# Designing an antibody against a sigma factor 70 region 4 domain

A methionine, its flexible nonpolar side chain projecting from a helix, marks the site studied here. It belongs to an RNA polymerase sigma factor 70 region 4 type 2 domain-containing protein from Alphaproteobacteria.

Target sequence: MLSALNEFNVRPTDTFKITGSGGVVSIHKTKKDGRVESLRVRANGSFQQATRFDPSQISIIERRELEVGMYASGLSQAEIADLLGISQATVSLDLRKAKKR

Starting antibody Fv: VH: EVQLQESGPSLVKPSQTLSLTCSVTGDSITSNYWSWIRKFPGNKLEYMGYISYSGSTYYHPSLKSRISITRDTSKNQHYLQLSSVTTEDTATYYCANTQRGYWGEGTLVTVSA VL: DIVLTQSPATLSVTPGDSVSLSCRASQSISLSLHWYQQKSHESPRLLIKYVFASASGIPSRFSGSGSGTDFTLSINSVETEDFGMYFCQQSKSKTLTFGGGTKLEIK

Predicted complex (target, then binder):
């Protein structure tokens, strides 16, 4: 855990969230410019998984389409929010607006 | 546990219509999207299209003139029809819900005179 | 169509090795990239959805990374049941496309 935080290079100016479930620790870091970096580590050290998402590369419509697909595939709204660097309330609103389209 | 099963003729003559049935158990077909995918000799996978929970369809543009995907909600089945087939339509046909990762066992359809 | 290019075409390894399989998209697909395993005479099996989310029942030795156009499936300590074909698939477009596959075979 502490070693993964050091390797992930979390800065004091970053917003970050650490969650744990089922033997997996997830670290989500939001940079000042809005880019999201995520790291997932299994407790036994068998893998590390890294994802980087830049919200400036997609429109709000594209973001909502991504959220709809993620939710339909079984991801929770909390997981979606963490991956995209947005609030769970925003995910909930986006999903409701997508239903009405 | 959701299960999908393809059924239909394994041999179709050129110029005829290929017709397949997907039977779904363990989930209602009105709660998800249901797709048809085929795998050609040589392991190339081609997405053919879907029918949505509301009954709306989407078809791959290359097939749009020949394909129809329909459903019967009372039987919990959806269907593929592909008209004017040629030997190039020989493939293993799968029904699937790609969002959830559910796939049928696949059925080989051979188009031959 | 969004083209997915997988490399290498074949990867020969000994059980216990760790490997990485590459998938490159012809345009950005953000996080809409998924990984499947298909063994001979079996249906495709979903391994990873949306780059890194494991499907139900998938061993932890499978993991994914990437975004945009470059994606990787990693298998930590390959087991004998892991040999077979691996496909990436994108869902950014309604016209879903699959990569050409990587064959993982025993050395």
């Amino acid at each position: 855990m502490l070693s993964a935080l050091n390797e992930f290079n979390v800065r004091p100016t970053d917003t970050f969230k650490i969650t744990g479930s089922g033997g997996v620790v997830s670290i989500h870091k939001t940079k000042k410019d809005g880019r999201v970096e995520s790291l997932r580590v299994r407790a036994n050290g068998s893998f590390q998984q890294a994802t980087r998402f830049d919200p400036s590369q997609i429109s709000i419509i594209e973001r909502r389409e991504l959220e709809v697909g993620m939710y339909a595939s079984g991801l929770s709204q909390a997981e979606i929010a963490d991956l995209l660097g947005i609030s769970q309330a925003t995910v909930s609103l986006d999903l409701r607006k997508a239903k009405k389209r | 546990e959701v299960q999908l099963q393809e059924s239909g003729p394994s041999l179709v003559k050129p110029s005829q219509t290929l017709s397949l049935t997907c039977s779904v158990t363990g989930d209602s077909i009105t709660s998800n999207y249901w797709s048809w995918i085929r795998k050609f000799p040589g392991n190339k996978l081609e997405y053919m299209g879907y029918i949505s929970y509301s009954g709306s369809t989407y078809y791959h543009p290359s097939l749009k003139s020949r394909i129809s995907i329909t459903r019967d909600t009372s039987k919990n089945q959806h269907y593929l029809q592909l008209s004017s087939v040629t030997t190039e339509d020989t493939a293993t046909y799968y029904c699937a819900n790609t969002q959830r990762g559910y796939w049928g066992e696949g059925t080989l359809v051979t188009v031959s005179a | 169509d969004i083209v997915l290019t997988q490399s290498p075409a074949t990867l020969s390894v000994t059980p216990g090795d760790s490997v990485s399989l590459s998938c490159r998209a012809s345009q950005s697909i953000s996080l809409s990239l998924h990984w499947y395993q298909q063994k001979s005479h079996e249906s495709p099996r979903l391994l990873i959805k949306y780059v890194f989310a494991s499907a139900s029942g998938i061993p932890s030795r499978f993991s994914g990374s990437g975004s945009g156009t470059d994606f990787t499936l990693s298998i930590n300590s390959v087991e004998t049941e892991d040999f077979g074909m691996y496909f990436c698939q994108q869902s950014k477009s309604k016209t879903l496309t699959f990569g050409g596959g990587t064959k993982l075979e025993i050395k």

Antibody residues are labelled VH or VL, target residues have no prefix, and numbering runs sequentially along each chain. The methionine is M70, and the site combines its helix with nearby helical, loop and strand residues. All structures and binding outcomes here are computer predictions, and none is measured. Each candidate is compared with the parent sequence, the best design up to that point.

Candidate 1. VL Y50 rests against L66, G69, M70 and S73 and hydrogen-bonds to the backbone of G69 and M70. What does the replacement VL Y50G do? Result: It is predicted to bind far worse, with no reliable binding geometry. Removing the side chain probably costs both the packing and the hydrogen bonds.

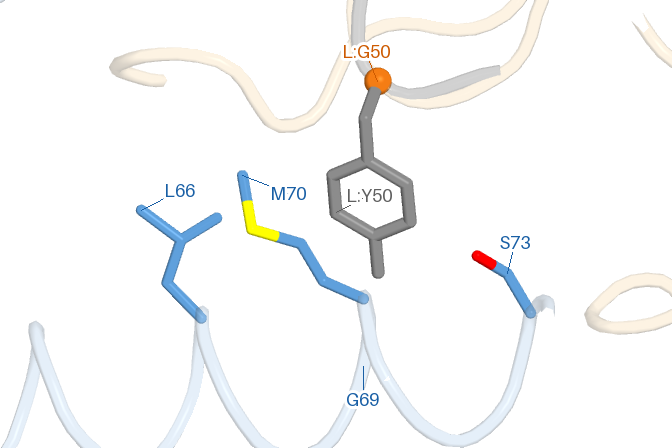
VL Y50G is overlaid on the parent pose near L66, G69, M70 and S73, with the old residue gray, the new orange and the target blue. These views use one predicted model apiece and draw its polar contacts as dashes; the text counts only contacts that most of the models share.

Candidate 2. VL F52 contacts R40, T51 and L83, and its backbone hydrogen-bonds to R40. What happens when VL F52M joins VL Y50V at the helix-facing tyrosine? Result: The pair is predicted to bind much more weakly. The complex is too uncertain to interpret, and the pair alone cannot show which replacement is responsible.

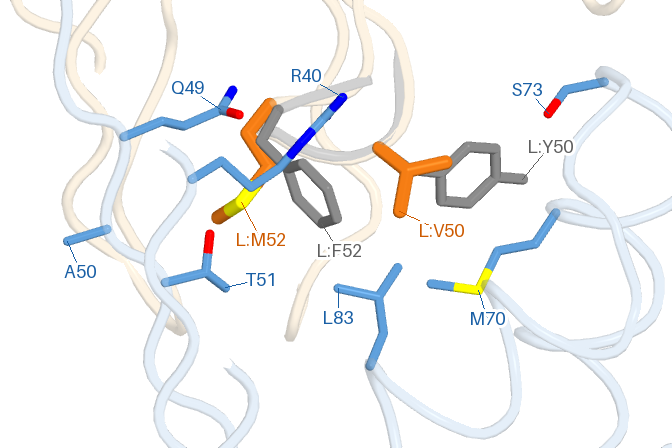
VL F52M and VL Y50V are overlaid near R40, T51, M70 and S73.

Candidate 3. How do VL Y50H and VL F52W fare, keeping rings at the positions facing M70 and T51? Result: This candidate is predicted to bind far worse and finds no convincing placement. Histidine may lack tyrosine's reach, or tryptophan may crowd the strands.

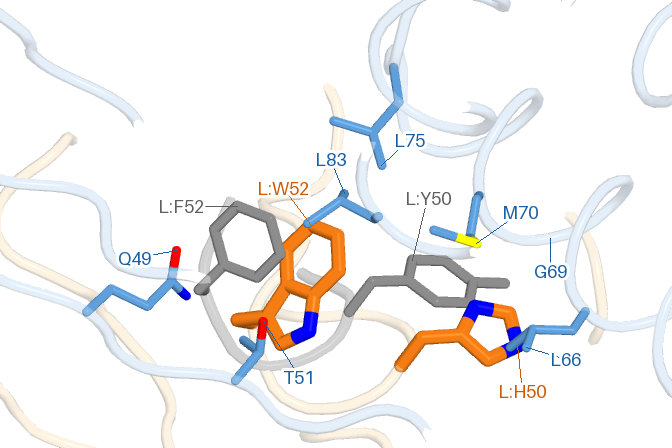
VL Y50H and VL F52W appear with Q49, T51, M70 and L83.

Candidate 4. What if VL Y50V comes alone, offering the M70 helix a small branched side chain? Result: Predicted binding is much weaker, and the geometry is unresolved. This replacement suffices to explain candidate 2, and suggests that nonpolar character alone cannot substitute for tyrosine's ring and hydroxyl.

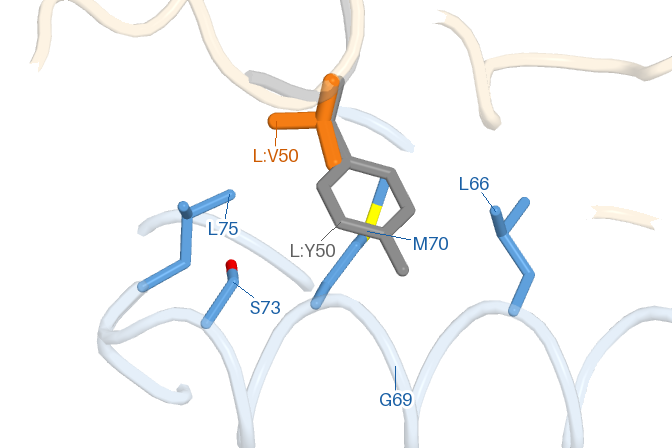
VL Y50V is overlaid near L66, G69, M70, S73 and L75.

Candidate 5. VH R100, in CDR-H3, hydrogen-bonds to the backbone of A72. What follows from VH R100Y? Result: The antibody is predicted to bind far worse, with no dependable contacts to inspect. A rigid, neutral ring may be unable to approach that backbone as a flexible, positive side chain can.

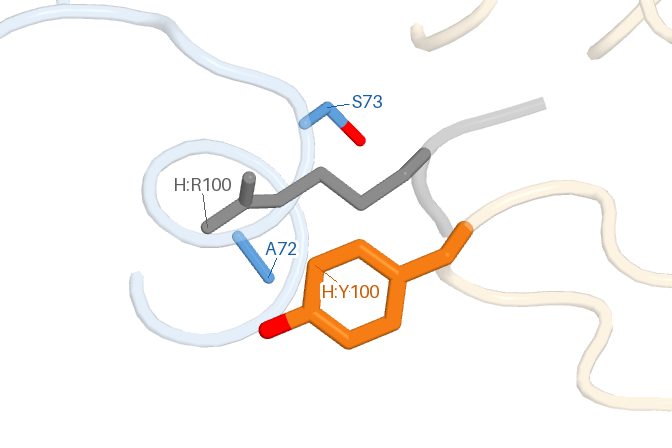
VH R100Y appears beside A72 and S73.

Candidate 6. What does VL F52M do alone, replacing the ring that lies against R40, T51 and L83? Result: It is predicted to bind better and becomes the parent sequence. VL M52 keeps the R40 and T51 contacts, leaves L83, and adds packing and a backbone hydrogen bond to Q49. Nearby, VL V51 meets T51, VL S63 meets Q49 and VL S65 bonds to the A50 backbone, while VL S67 loses its bond to R52. The flexible methionine plausibly lets VL settle closer to the target's strands.

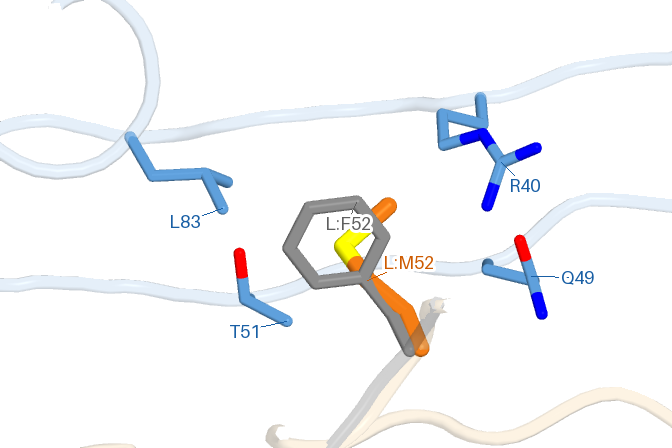
VL F52M appears with R40, Q49, T51 and L83.

Candidate 7. VH R100 now only grazes A72 and S73, as VL S32 does L66. What comes of VH R100V with VL S32N? Result: Together they are predicted to bind much more weakly, leaving the placement uncertain. At least one of these positions apparently matters more than its faint contacts suggest.

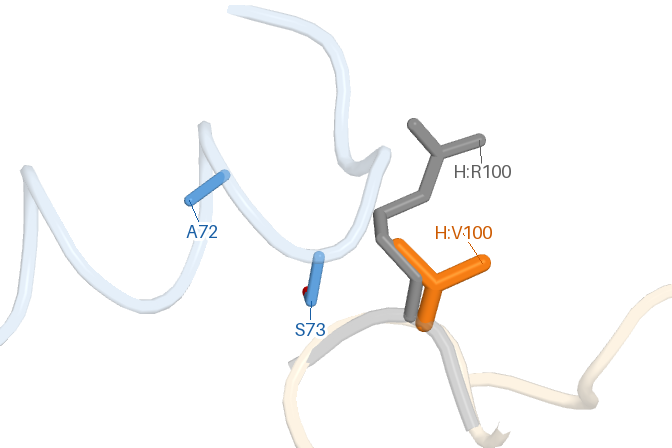
VH R100V is overlaid near A72 and S73.

Candidate 8. VL L31, in CDR-L1, nestles against F53 and M70. How does VL L31R affect binding? Result: Arginine here is predicted to bind far worse, and no trustworthy complex emerges. A long, charged side chain is probably costly to bury against this nonpolar patch.

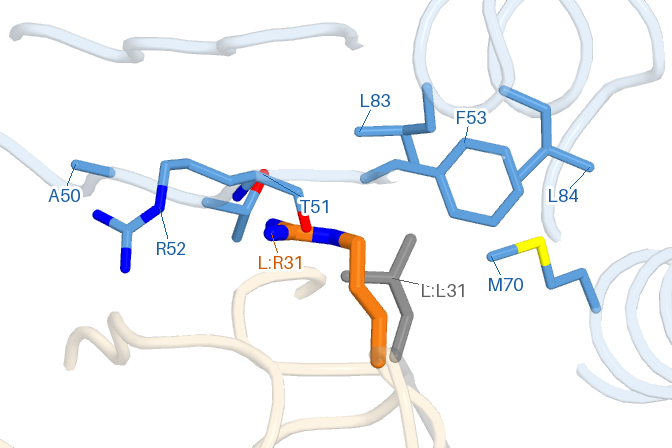
VL L31R is overlaid near T51, F53, M70, L83 and L84.

Candidate 9. VH S56 has no lasting target contact, and VH R100 brushes A72 and S73. What do VH S56D and VH R100K do together? Result: Predicted binding is about the same, so neither is carried forward. VH K100 hydrogen-bonds to the A72 backbone, while VH D56 stays unengaged. Lysine seems an acceptable substitute, perhaps because it too is long and positive.

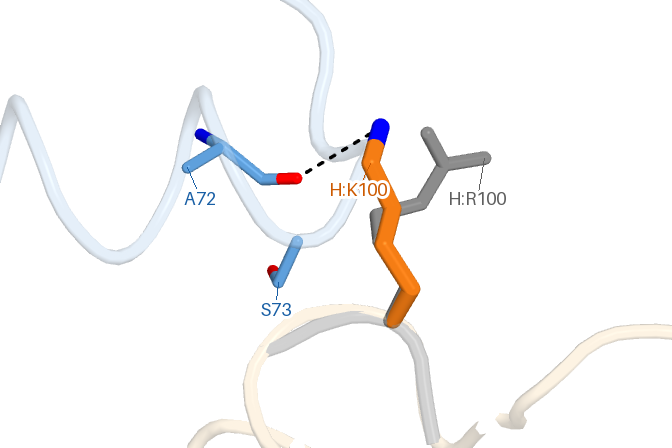
VH R100K appears beside A72 and S73.

Candidate 10. VL Y50 still packs along the helix and bonds to G69 and M70. What happens with another hydrogen-bond donor, VL Y50R? Result: The candidate is predicted to bind far more weakly and has no settled orientation. Donating hydrogen bonds is apparently insufficient; arginine's shape or charge may clash with this largely nonpolar surface.

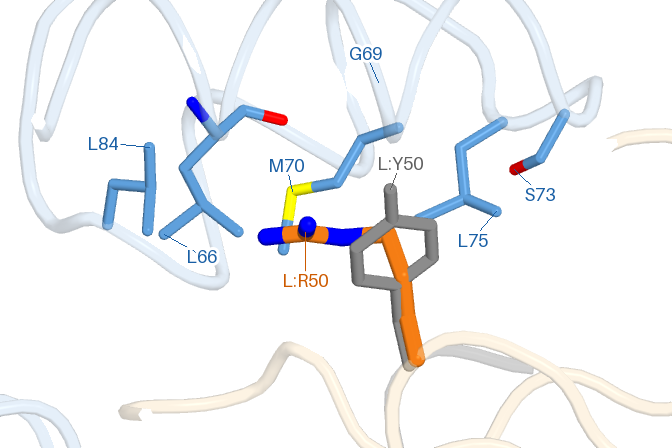
VL Y50R is overlaid near L66, G69, M70 and S73.

Candidate 11. VL L31 touches F53 and M70, while VL M52 touches R40, Q49 and T51. What if one grows and the other shrinks, through VL L31F and VL M52A? Result: Binding is predicted to be far worse, with no reliable arrangement. Alanine may give up strand packing and phenylalanine may crowd its patch, but their effects are entangled.

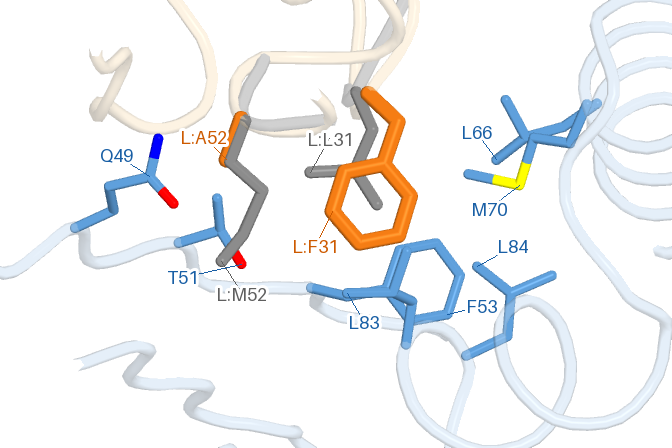
VL L31F and VL M52A are overlaid near Q49, T51, F53 and M70.

Candidate 12. VL S32 skims L66, which VL Y50 also contacts along the M70 helix. How do VL S32A and VL Y50N fare? Result: They are predicted to bind much worse, and their contacts cannot be assigned. Losing the tyrosine is the likely cause, given the earlier single replacements, though VL S32A may contribute.

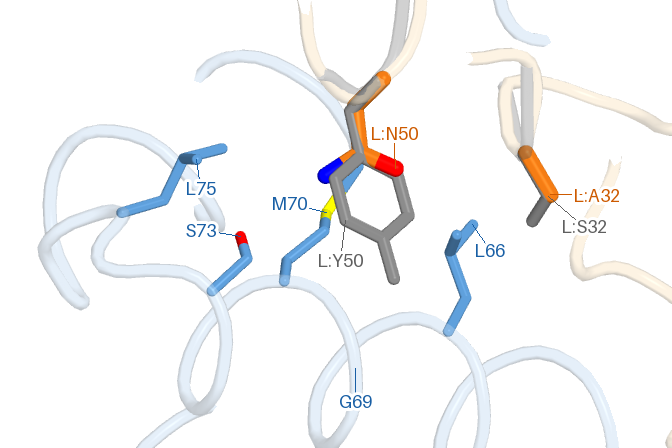
VL Y50N and VL S32A are overlaid near L66, G69, M70 and S73.

Candidate 13. Framework residue VL K49 lies against S73 and L75 and bonds to the S73 backbone, while VL K92 lightly contacts I58 and E62. What do VL K49Y and VL K92F do? Result: The pair is predicted to bind far more weakly, without a credible docking position. VL K49 has more contacts to lose, but either new ring, or the lost positive charge, could be responsible.

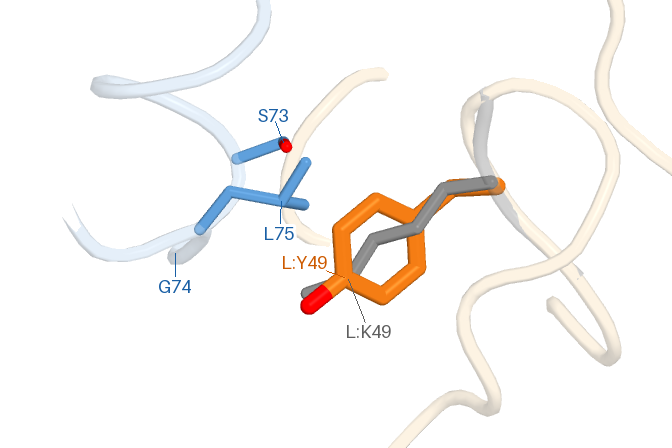
VL K49Y is overlaid near S73, G74 and L75.

Candidate 14. VL A53 rests on L75, and VH R100 grazes A72 and S73. What follows from VL A53T with VH R100K? Result: This candidate is predicted to bind more tightly, and both replacements enter the parent sequence. VL T53 retains L75 and hydrogen-bonds to E79, while VH K100 bonds to the A72 backbone. T51 trades packing with VL V51 for VL L31 and gains a bond to the VL G66 backbone. Threonine seems suited to this spot, offering a methyl group and a hydroxyl beside a leucine and a glutamate. Candidate 9 hints that lysine adds little, but neither replacement is tested alone.

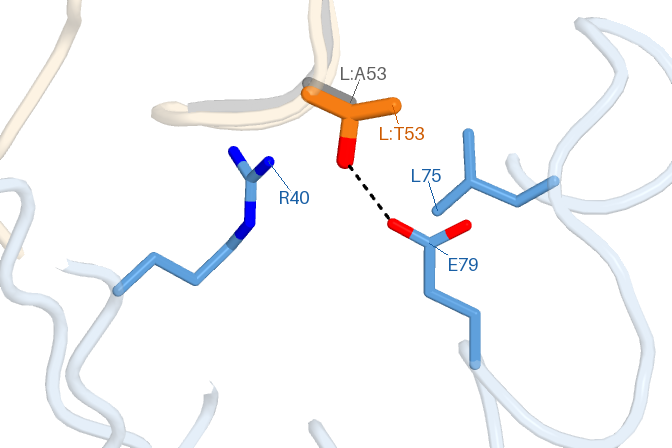
VL A53T appears with R40, L75 and E79.

Candidate 15. VH Q99 just reaches G69, A72 and S73, and VL T53 engages L75 and E79. What happens with VH Q99K and VL T53A? Result: The combination is predicted to bind worse and is set aside. VL A53 keeps L75 but loses E79, and VH K99 only brushes A72 and S73. The T51 contacts revert, and VL S65 now touches Q49. This fits a useful role for threonine's hydroxyl, although the new lysine may share the blame.

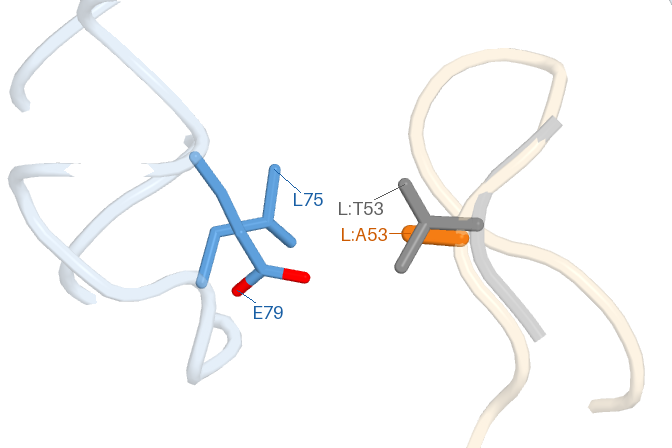
VL T53A appears beside L75 and E79.

Candidate 16. VL L31 now sits against T51, F53 and M70. What does VL L31F do alone? Result: It is predicted to bind more weakly, so leucine stays. The ring keeps those partners and reaches L66, L83 and L84, and VL V51 regains T51, but the VL G66 backbone bond to T51 disappears. The added bulk may nudge VL out of alignment with the strand, outweighing the broader packing.

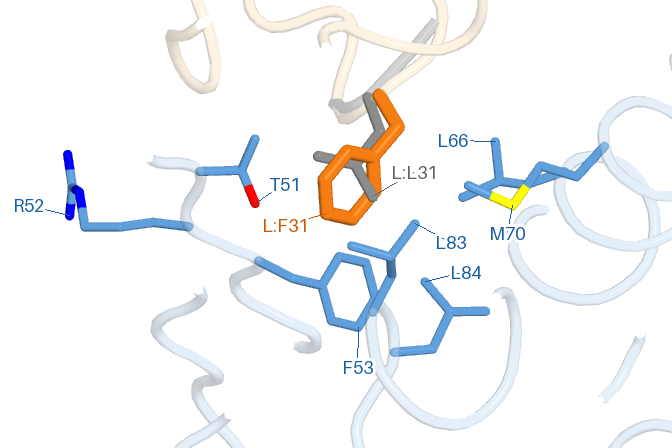
VL L31F appears with T51, F53, L66, M70, L83 and L84.

The best design overall is candidate 14, carrying VH R100K, VL F52M and VL A53T. It is predicted to bind far better than the starting antibody, with moderate confidence in its modelled interface.

Final sequence: VH: EVQLQESGPSLVKPSQTLSLTCSVTGDSITSNYWSWIRKFPGNKLEYMGYISYSGSTYYHPSLKSRISITRDTSKNQHYLQLSSVTTEDTATYYCANTQKGYWGEGTLVTVSA VL: DIVLTQSPATLSVTPGDSVSLSCRASQSISLSLHWYQQKSHESPRLLIKYVMTSASGIPSRFSGSGSGTDFTLSINSVETEDFGMYFCQQSKSKTLTFGGGTKLEIK

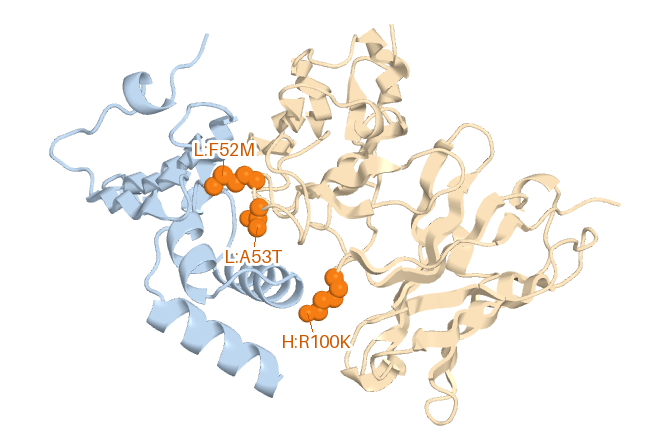
The final complex shows the target in pale blue, the antibody in pale orange and the changed side chains as orange spheres.

The predictions favor an interface carried mainly by VL, especially CDR-L2. They favor tyrosine at VL 50 to pack against and hydrogen-bond to the M70 helix, flexible methionine at VL 52 against R40, Q49 and T51, and medium-sized, nonpolar leucine at VL 31. Threonine at VL 53 probably helps by reaching E79. The framework contributes through VL K49 beside S73 and L75, and through VL S63, S65, G66 and S67 along the strand from F47 to R52. At VH 100, a long positive side chain appears to suit the A72 backbone. The predictions argue against replacing VL Y50, putting arginine or phenylalanine at VL 31, or placing tyrosine at VH 100. Shrinking VL 52 to alanine and making VL 49 or VL 92 aromatic also look risky, though that evidence comes only from paired replacements.